Editing an antibody against a DUF465 protein

The target is a DUF465 domain-containing protein from a Gammaproteobacteria bacterium: MRCNPTGVQVINNPLTNEEIQALRKKLDQLRLEHRDLDDIIDHLIHSDYPDQLQLKRLKTRKLRLKDLIKQVESRLIPDLDA

The starting binder is an antibody Fv: VH: QVQLVQSGAEVKKPGSSVKVSCKASGGPISSYIISWVRQAPGQGLEWMGWIKRSLDLLNYAQKFQGRVIITADESSNTAYMELNSLKSEDTAVYYCAKLMRSKGPPSSSSSDENEAIWGQGTMVTVSS VL: DIVLTQTPLSLPVSLGDQASISCRSSQSLVNSKGNTYLHWYLQKPGQSPKLLIYKVSNRASGVPDRFSGSGSGTDFTLKISRVEAEDLGVYFCSQEYSYQSITFGAGTKLELK

This is the structural model for those sequences.
């Protein structure tokens, strides 16, 4: 996204209804994946002899999912000042 | 509504393999934990393993480790269970299922979150 | 593996009777967050299992009020206050506490005497 030559802030185009529905569906899927992963990690941490390498991979994936969820959430909330 | 539809009945000889398919509709199969459960005639339910394709996680029941291969194909929205080195005691109905620990979408009104969804079952008969 | 022991294995009833089915777990099914992963299913002949009760006492969608679940830790009960013909079949308890070993009870056949 480029600024115009005058320095005036360019307002992003609003999302269409189709785009909003696609983002909400993606958000639902990401939240499902995050909740399942959180539950799996919680179980493995409290199990006997947890695989530390697997746990590290899963925790890293959980952080990635949290970031993706935040990105989709911000797209659904217009960043416009009145 | 997520639905799971399985492939048709199969008759197999001992020593061969079977691959049962489980096609999802109403949601992406990769987002769910898909379990495979079998039931021999007149017997109880026996869990075989599960796959969470979106996380590249697999878990096999110890009894089936080394004989079962569980996969999922995102492009066809289909999970598979392959059982090798078949014996007569492997004669059973095989189910795919989204069980209760696989949570649905984080929507407050989602019925999938609090449902177990089972395929119709696939009869596999192993006879000489 | 977590063993689930159901009693009785066969429960003959008359329509309108109260029925009670027990499921006992070899270990606690309560996770670190306080969730108890004990569920009840009904399987009618030729059909897939259908969820009745999840997490001990919560009725699944469309399950009539005559079904109730109770219990804690290792001891669980499913009750049917007034048995109807559509309730006949095999009842299974199931645990999902362990992601690595999901198990089921042997089943209780609810049948007309």
């Amino acid at each position: 996204m480029r600024c115009n030559p005058t320095g005036v802030q360019v307002i992003n185009n609003p999302l269409t209804n189709e785009e909003i529905q696609a983002l909400r569906k993606k958000l639902d899927q990401l939240r499902l994946e995050h909740r399942d992963l959180d539950d799996i990690i919680d179980h493995l941490i409290h199990s006997d002899y947890p695989d530390q390498l697997q746990l590290k991979r899963l925790k890293t994936r959980k952080l990635r999912l949290k970031d993706l969820i935040k990105q989709v959430e911000s797209r659904l909330i217009p960043d416009l000042d009145a | 509504q997520v639905q799971l539809v399985q492939s048709g009945a199969e008759v197999k000889k001992p020593g061969s393999s079977v691959k049962v398919s489980c096609k999802a509709s109403g949601g992406p199969i990769s987002s769910y934990i898909i379990s495979w459960v079998r039931q021999a005639p007149g017997q109880g339910l026996e869990w075989m393993g599960w796959i969470k394709r979106s996380l590249d996680l697999l878990n096999y029941a110890q009894k089936f480790q080394g004989r079962v291969i569980i996969t999922a194909d995102e492009s066809s929205n289909t999970a598979y269970m392959e059982l090798n080195s078949l014996k007569s005691e492997d004669t059973a109905v095989y189910y795919c299922a989204k069980l209760m620990r696989s949570k649905g979408p984080p929507s407050s009104s989602s019925s999938d979150e609090n449902e177990a969804i089972w395929g119709q079952g696939t009869m596999v008969t192993v006879s000489s | 593996d977590i063993v689930l022991t159901q009693t009785p294995l066969s429960l003959p009833v008359s329509l309108g009777d109260q029925a009670s089915i027990s499921c006992r777990s070899s270990q606690s099914l309560v996770n670190s967050k306080g969730n108890t992963y004990l569920h009840w299913y009904l399987q009618k002949p030729g059909q897939s299992p259908k969820l009745l009760i999840y997490k001990v006492s919560n009725r699944a969608s469309g399950v009539p009020d005559r079904f109730s679940g109770s219990g804690s830790g290792t001891d669980f009960t499913l009750k049917i206050s007034r048995v109807e013909a559509e309730d006949l079949g095999v009842y299974f308890c199931s645990q999902e506490y362990s992601y690595q070993s999901i198990t089921f009870g042997a089943g209780t056949k609810l049948e007309l005497k």

The site covers an acid-rich helical stretch of the target around L32 to L44, a loop from H46 to D51, and a second helical stretch from Q54 to L65. Target residues have no prefix. Binder residues carry H: for the heavy chain or L: for the light chain, numbered sequentially along each chain. All structures and outcomes here come from computation, not experiment. Each mutant is compared with the template, the best design so far.

We begin with H:Y32->L in CDR-H1, where the tyrosine rests against target L32. Once this edit is in the sequence, predicted affinity is about the same. The leucine keeps no steady contact, so the tyrosine's probably matters little. The template stays.

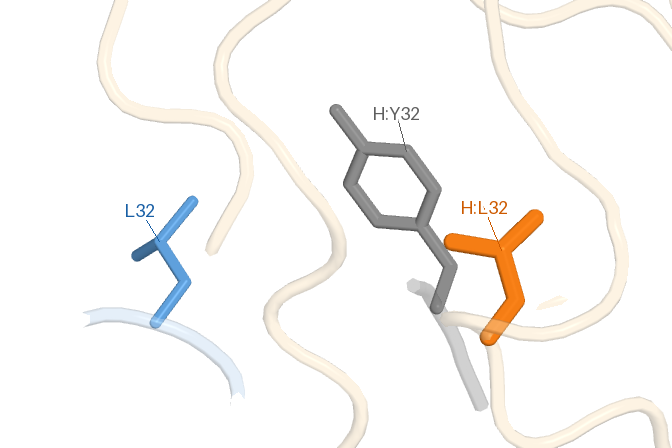
H:Y32->L beside target L32, with the old side chain gray, the new one orange and the target's residues blue. Each close-up shows one of several predicted models, with close polar atoms joined by dashes; the text follows the consensus of the predictions, so the two can differ.

The binder is next changed by H:I33->P and H:D56->I. The isoleucine grazes D36 and I40, and the aspartate grazes R57. What follows for predicted binding is impairment, and no reliable complex emerges. Proline may distort CDR-H1, or removing an acid near R57 may be costly.

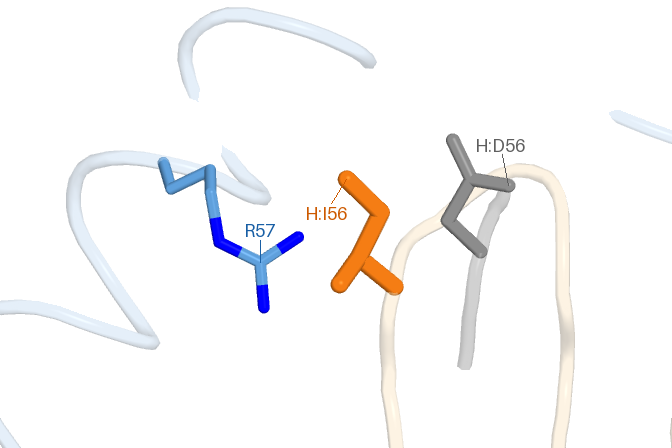
H:D56->I with target R57.

H:E113->Y replaces a CDR-H3 glutamate that forms a salt bridge with R35. Predicted binding strength seems level with the template's, and the edit is not kept. The tyrosine finds no lasting partner, and L:Y97 loses its backbone hydrogen bond to H43. The salt bridge appears dispensable, as exposed ones often are.

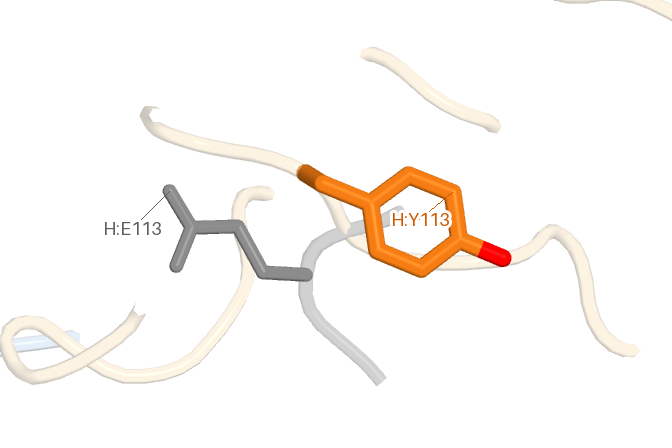
H:E113->Y, with no target residue near enough to draw.

H:L55->R alters a CDR-H2 leucine that lies against E33, L37 and R61 and makes a backbone hydrogen bond to R57. This mutant shows poorer predicted binding. It has no dependable placement on the target, plausibly because it brings a positive charge close to R61.

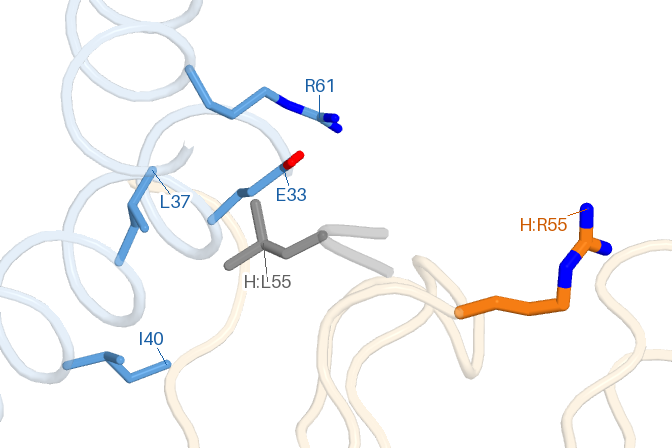
H:L55->R among target E33, L37, I40 and R61.

H:L55->Q changes the same leucine, alongside L:Y97->T in CDR-L3, where the tyrosine makes a backbone hydrogen bond to H43. With both in the sequence, affinity is expected to be lower. The complex is too uncertain to show contacts, and either edit could be responsible.

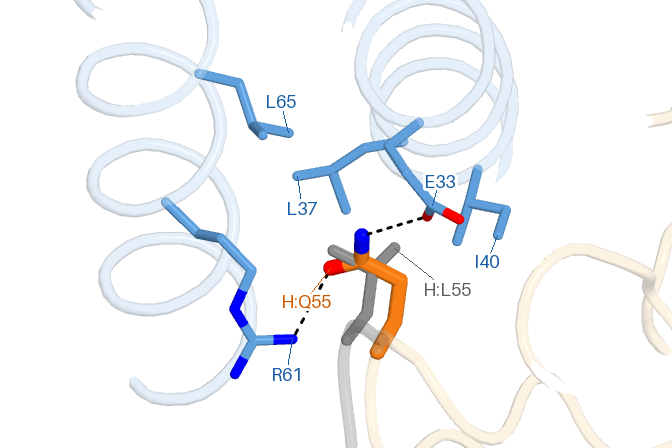
H:L55->Q among target E33, L37, I40, R61 and L65.

Now take H:L57->E with L:Y99->F. The CDR-H2 leucine sits against I40 and L58, while the CDR-L3 tyrosine touches D39, I40 and H43 and hydrogen bonds to D39. The computed result is impaired binding, with no trustworthy pose. A charge on a hydrophobic patch and a missing hydroxyl are both plausible causes.

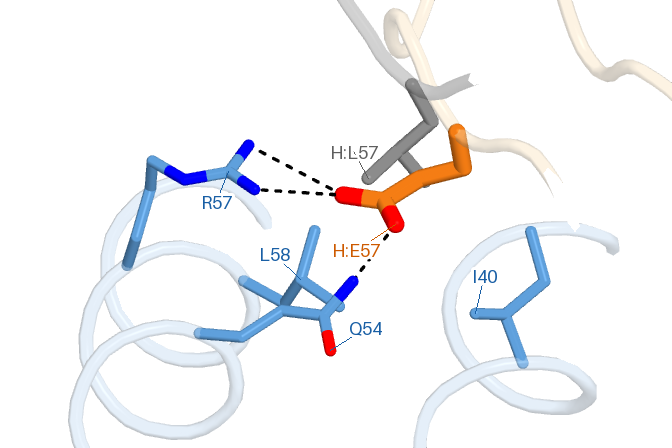
H:L57->E near target I40, Q54, R57 and L58.

H:L57->D changes that leucine again, together with H:K103->I in CDR-H3, whose lysine leans on R35. Modelled binding seems weaker than the template's, and the pose is unresolved. An acid beside I40 and L58 is again suspect, although this mutant also loses a lysine near an acidic helix.

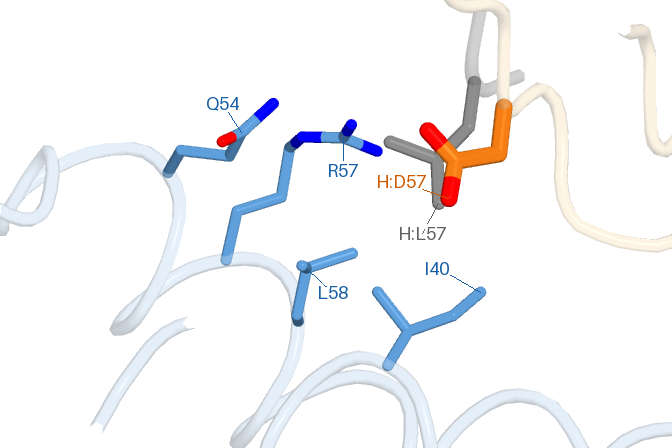
H:L57->D near target I40, Q54, R57 and L58.

H:K52->Y and H:L55->W replace the CDR-H2 lysine that pairs with D36 and the leucine lying against E33, L37 and R61. The mutant shows poorer predicted binding. No convincing complex forms, perhaps because the salt bridge is gone or because the rings crowd the loop.

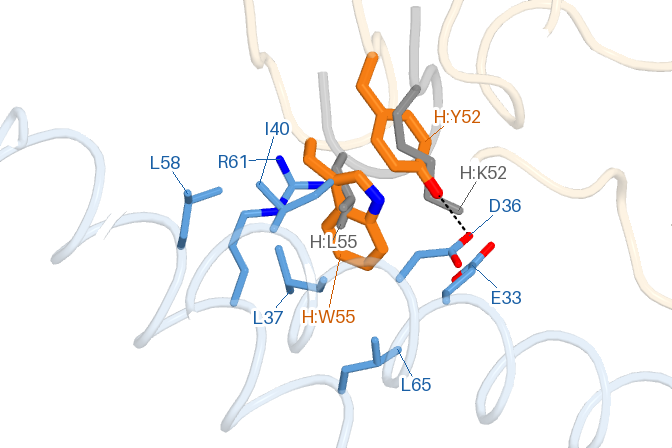
H:K52->Y and H:L55->W with target residues including E33, D36, L37 and R61.

H:L57->I swaps the leucine against I40 and L58 for its isomer. With this edit in place, predicted affinity is higher, and the mutant becomes the template. Isoleucine touches the same residues, so the contacts alone do not explain the gain, though its branching may fit this hydrophobic patch better. Other contacts shift in the new model, with H:R101 now pairing with D36 instead of D39.

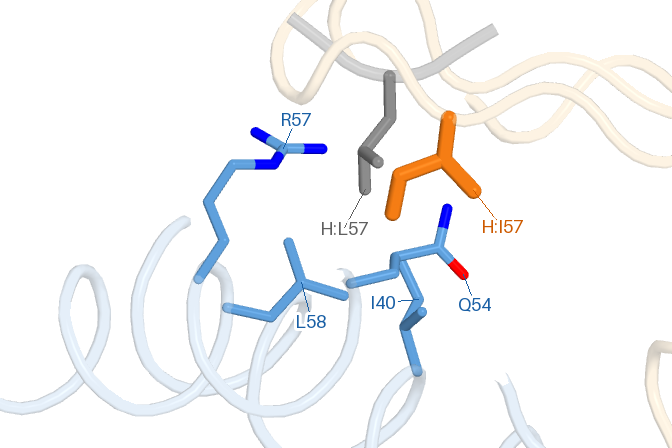
H:L57->I near target I40, Q54, R57 and L58.

The binder is then changed by H:P105->Y and L:Y97->S. The CDR-H3 proline brushes L32 and R35, and the tyrosine now touches H46 besides bonding to H43. Predicted binding is impaired. H:Y105 reaches Q29 and H:K103 gains a backbone hydrogen bond to D36, but L:S97 only skims H43. Losing the ring against H46, or the proline's stiffness, may outweigh these additions.

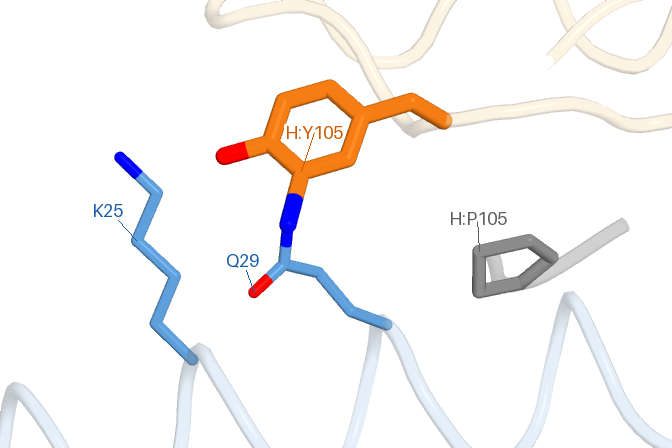
H:P105->Y with target K25 and Q29.

H:I33->L and H:S102->A alter an isoleucine now resting on I40 and a CDR-H3 serine hydrogen bonded to D39. Computed binding strength seems lower than the template's. The leucine has no steady contact and the alanine just brushes D36. Although H:D56 gains a backbone hydrogen bond to R57, that apparently cannot make up for the losses.

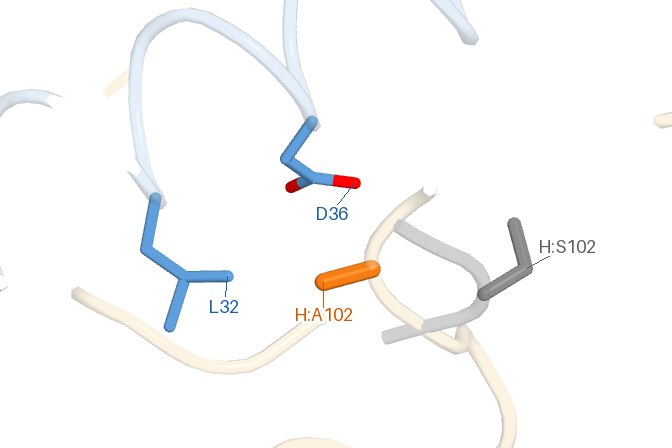
H:S102->A with target L32 and D36.

Consider H:R101->K with L:Q100->L. The CDR-H3 arginine touches L32 and pairs with D36, and the CDR-L3 glutamine touches and hydrogen bonds to S47. This mutant shows much poorer predicted binding, with no credible pose. Lysine keeps the charge but lacks arginine's broad hydrogen-bonding group, and leucine offers S47 no polar partner. Either could matter.

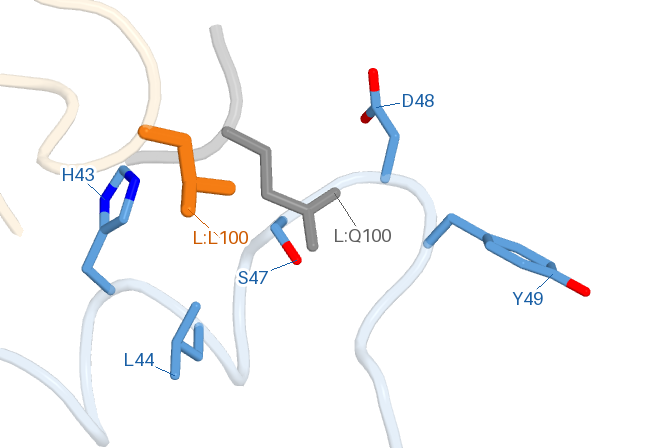
L:Q100->L near target H43, L44, S47, D48 and Y49.

H:R101->F changes only that arginine, the partner of L32 and D36. Once it is in the sequence, affinity is expected to be lower. The phenylalanine lies against H43 instead, and H:K103 picks up a salt bridge with D39. The arginine's hold on D36 appears to be worth more than these replacements.

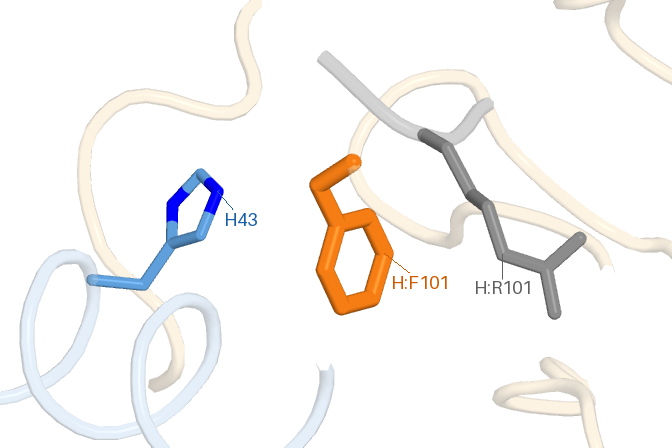
H:R101->F with target H43.

Next the binder is changed by H:S102->Y and L:Q100->R, replacing the serine bonded to D39 and the glutamine bonded to S47. What follows is a predicted enhancement, and both edits enter the template. The tyrosine lies against D39 and H43, and the arginine stays against S47. H:K103 adds a backbone hydrogen bond to R35, and L:N31 reaches H46. The ring's broader contact may help, as may a positive charge near the loop's acids.

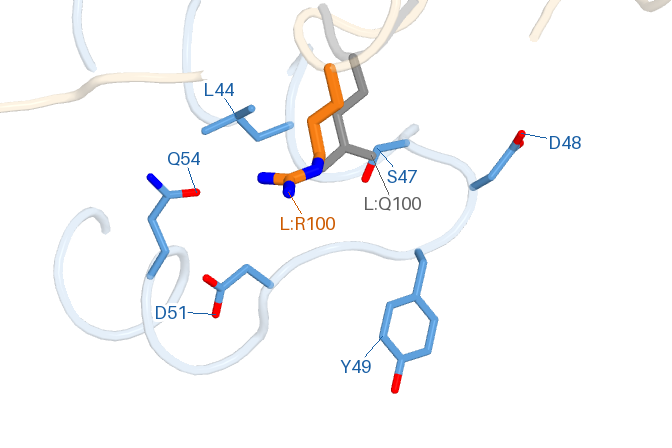
L:Q100->R near target L44, S47, D48, Y49, D51 and Q54.

H:K52->R and H:L55->F return to CDR-H2. Here the lysine touches I40 and pairs with D36, while the leucine touches L37 and makes a backbone hydrogen bond to R61. Predicted binding seems weaker than the template's. The arginine keeps the salt bridge, and the phenylalanine spreads across E33, D36, L37, I40 and R61. However, H:Y102 loses H43, and H:K103 loses its bonds to R35 and D38. Extra bulk in one loop may pull another out of position.

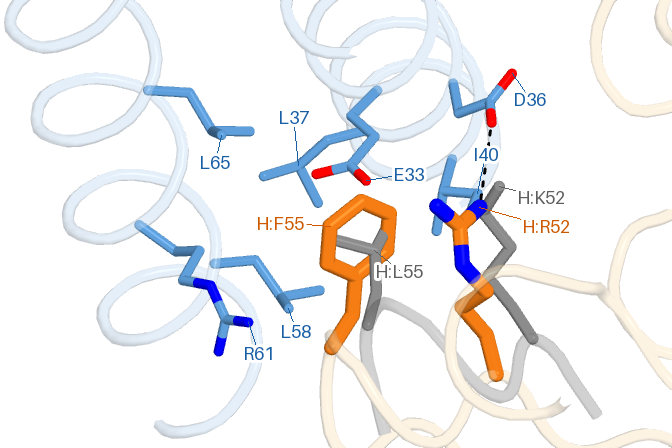
H:K52->R and H:L55->F with target residues including D36, L37, I40 and R61.

H:Y102->T removes the ring lying against D39 and H43. The mutant shows far poorer predicted binding. Threonine hydrogen bonds to D39, as serine did, but no longer covers H43. Because this edit stands alone, it suggests that the ring's packing is worth much more here than a small polar contact.

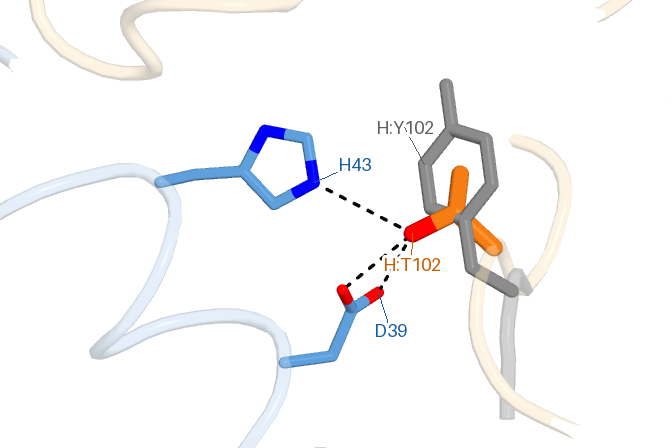
H:Y102->T with target D39 and H43.

H:L55->Q is now paired with L:Y97->W. The leucine touches L37 and bonds through the backbone to R61, and the tyrosine rests on H46. With these edits in the sequence, predicted affinity is higher, and both are kept. Glutamine hydrogen bonds to E33 and R61 while still touching L37, and tryptophan stays against H46. H:P105 settles on L32, and L:Y99 gains contact with L44 and a backbone hydrogen bond with H43. A neutral amide seems suited to lying between opposite charges. The same glutamine fared worse with L:Y97->T on an earlier template, so its partner or its background probably matters, and neither edit can take sole credit.

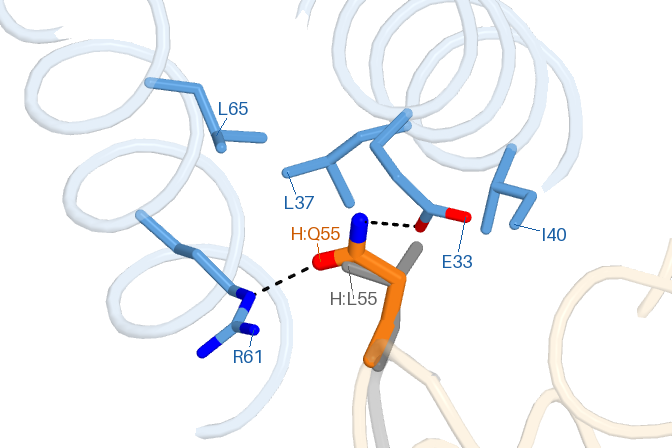
H:L55->Q with target E33, L37, I40, R61 and L65.

The best design overall carries H:L55->Q, H:L57->I, H:S102->Y, L:Y97->W and L:Q100->R. It has a confidently modelled interface and is predicted to bind far better than the start.

Its sequence is: VH: QVQLVQSGAEVKKPGSSVKVSCKASGGPISSYIISWVRQAPGQGLEWMGWIKRSQDILNYAQKFQGRVIITADESSNTAYMELNSLKSEDTAVYYCAKLMRYKGPPSSSSSDENEAIWGQGTMVTVSS VL: DIVLTQTPLSLPVSLGDQASISCRSSQSLVNSKGNTYLHWYLQKPGQSPKLLIYKVSNRASGVPDRFSGSGSGTDFTLKISRVEAEDLGVYFCSQEWSYRSITFGAGTKLELK

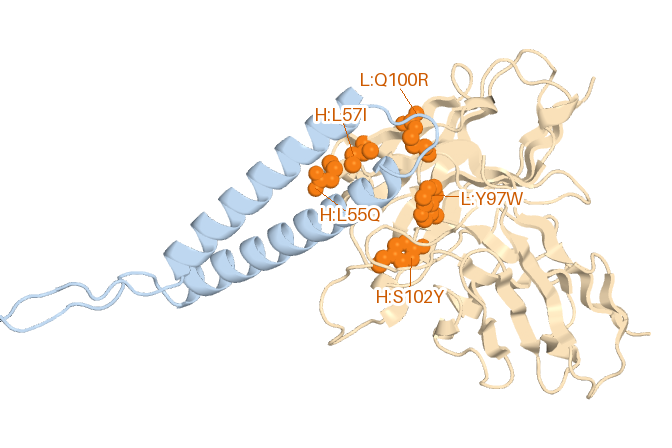
The whole final complex, with the target pale blue, the binder pale orange and side chains that differ from the start as orange spheres.

For this target, the predictions favor positive side chains along the acidic helix: H:K52 facing E33 and D36, H:R101 facing D36, and H:K103 and L:K33 around D38 and D42. They favor branched hydrophobic residues against I40 and L58, particularly isoleucine at H:57, with H:I33 alongside. They also favor rings against the histidines, with H:Y102 and L:Y99 at H43 and L:W97 at H46. Glutamine at H:55 and arginine at L:100, which reaches from L44 to P50, are supported only as members of pairs.

The predictions argue against arginine at H:55, phenylalanine at H:101 and threonine in place of H:Y102. More tentatively, since these came with other edits, they disfavor acids at H:57, bulky rings at H:55 and small residues at L:97. H:Y32 and H:E113 appear to contribute little.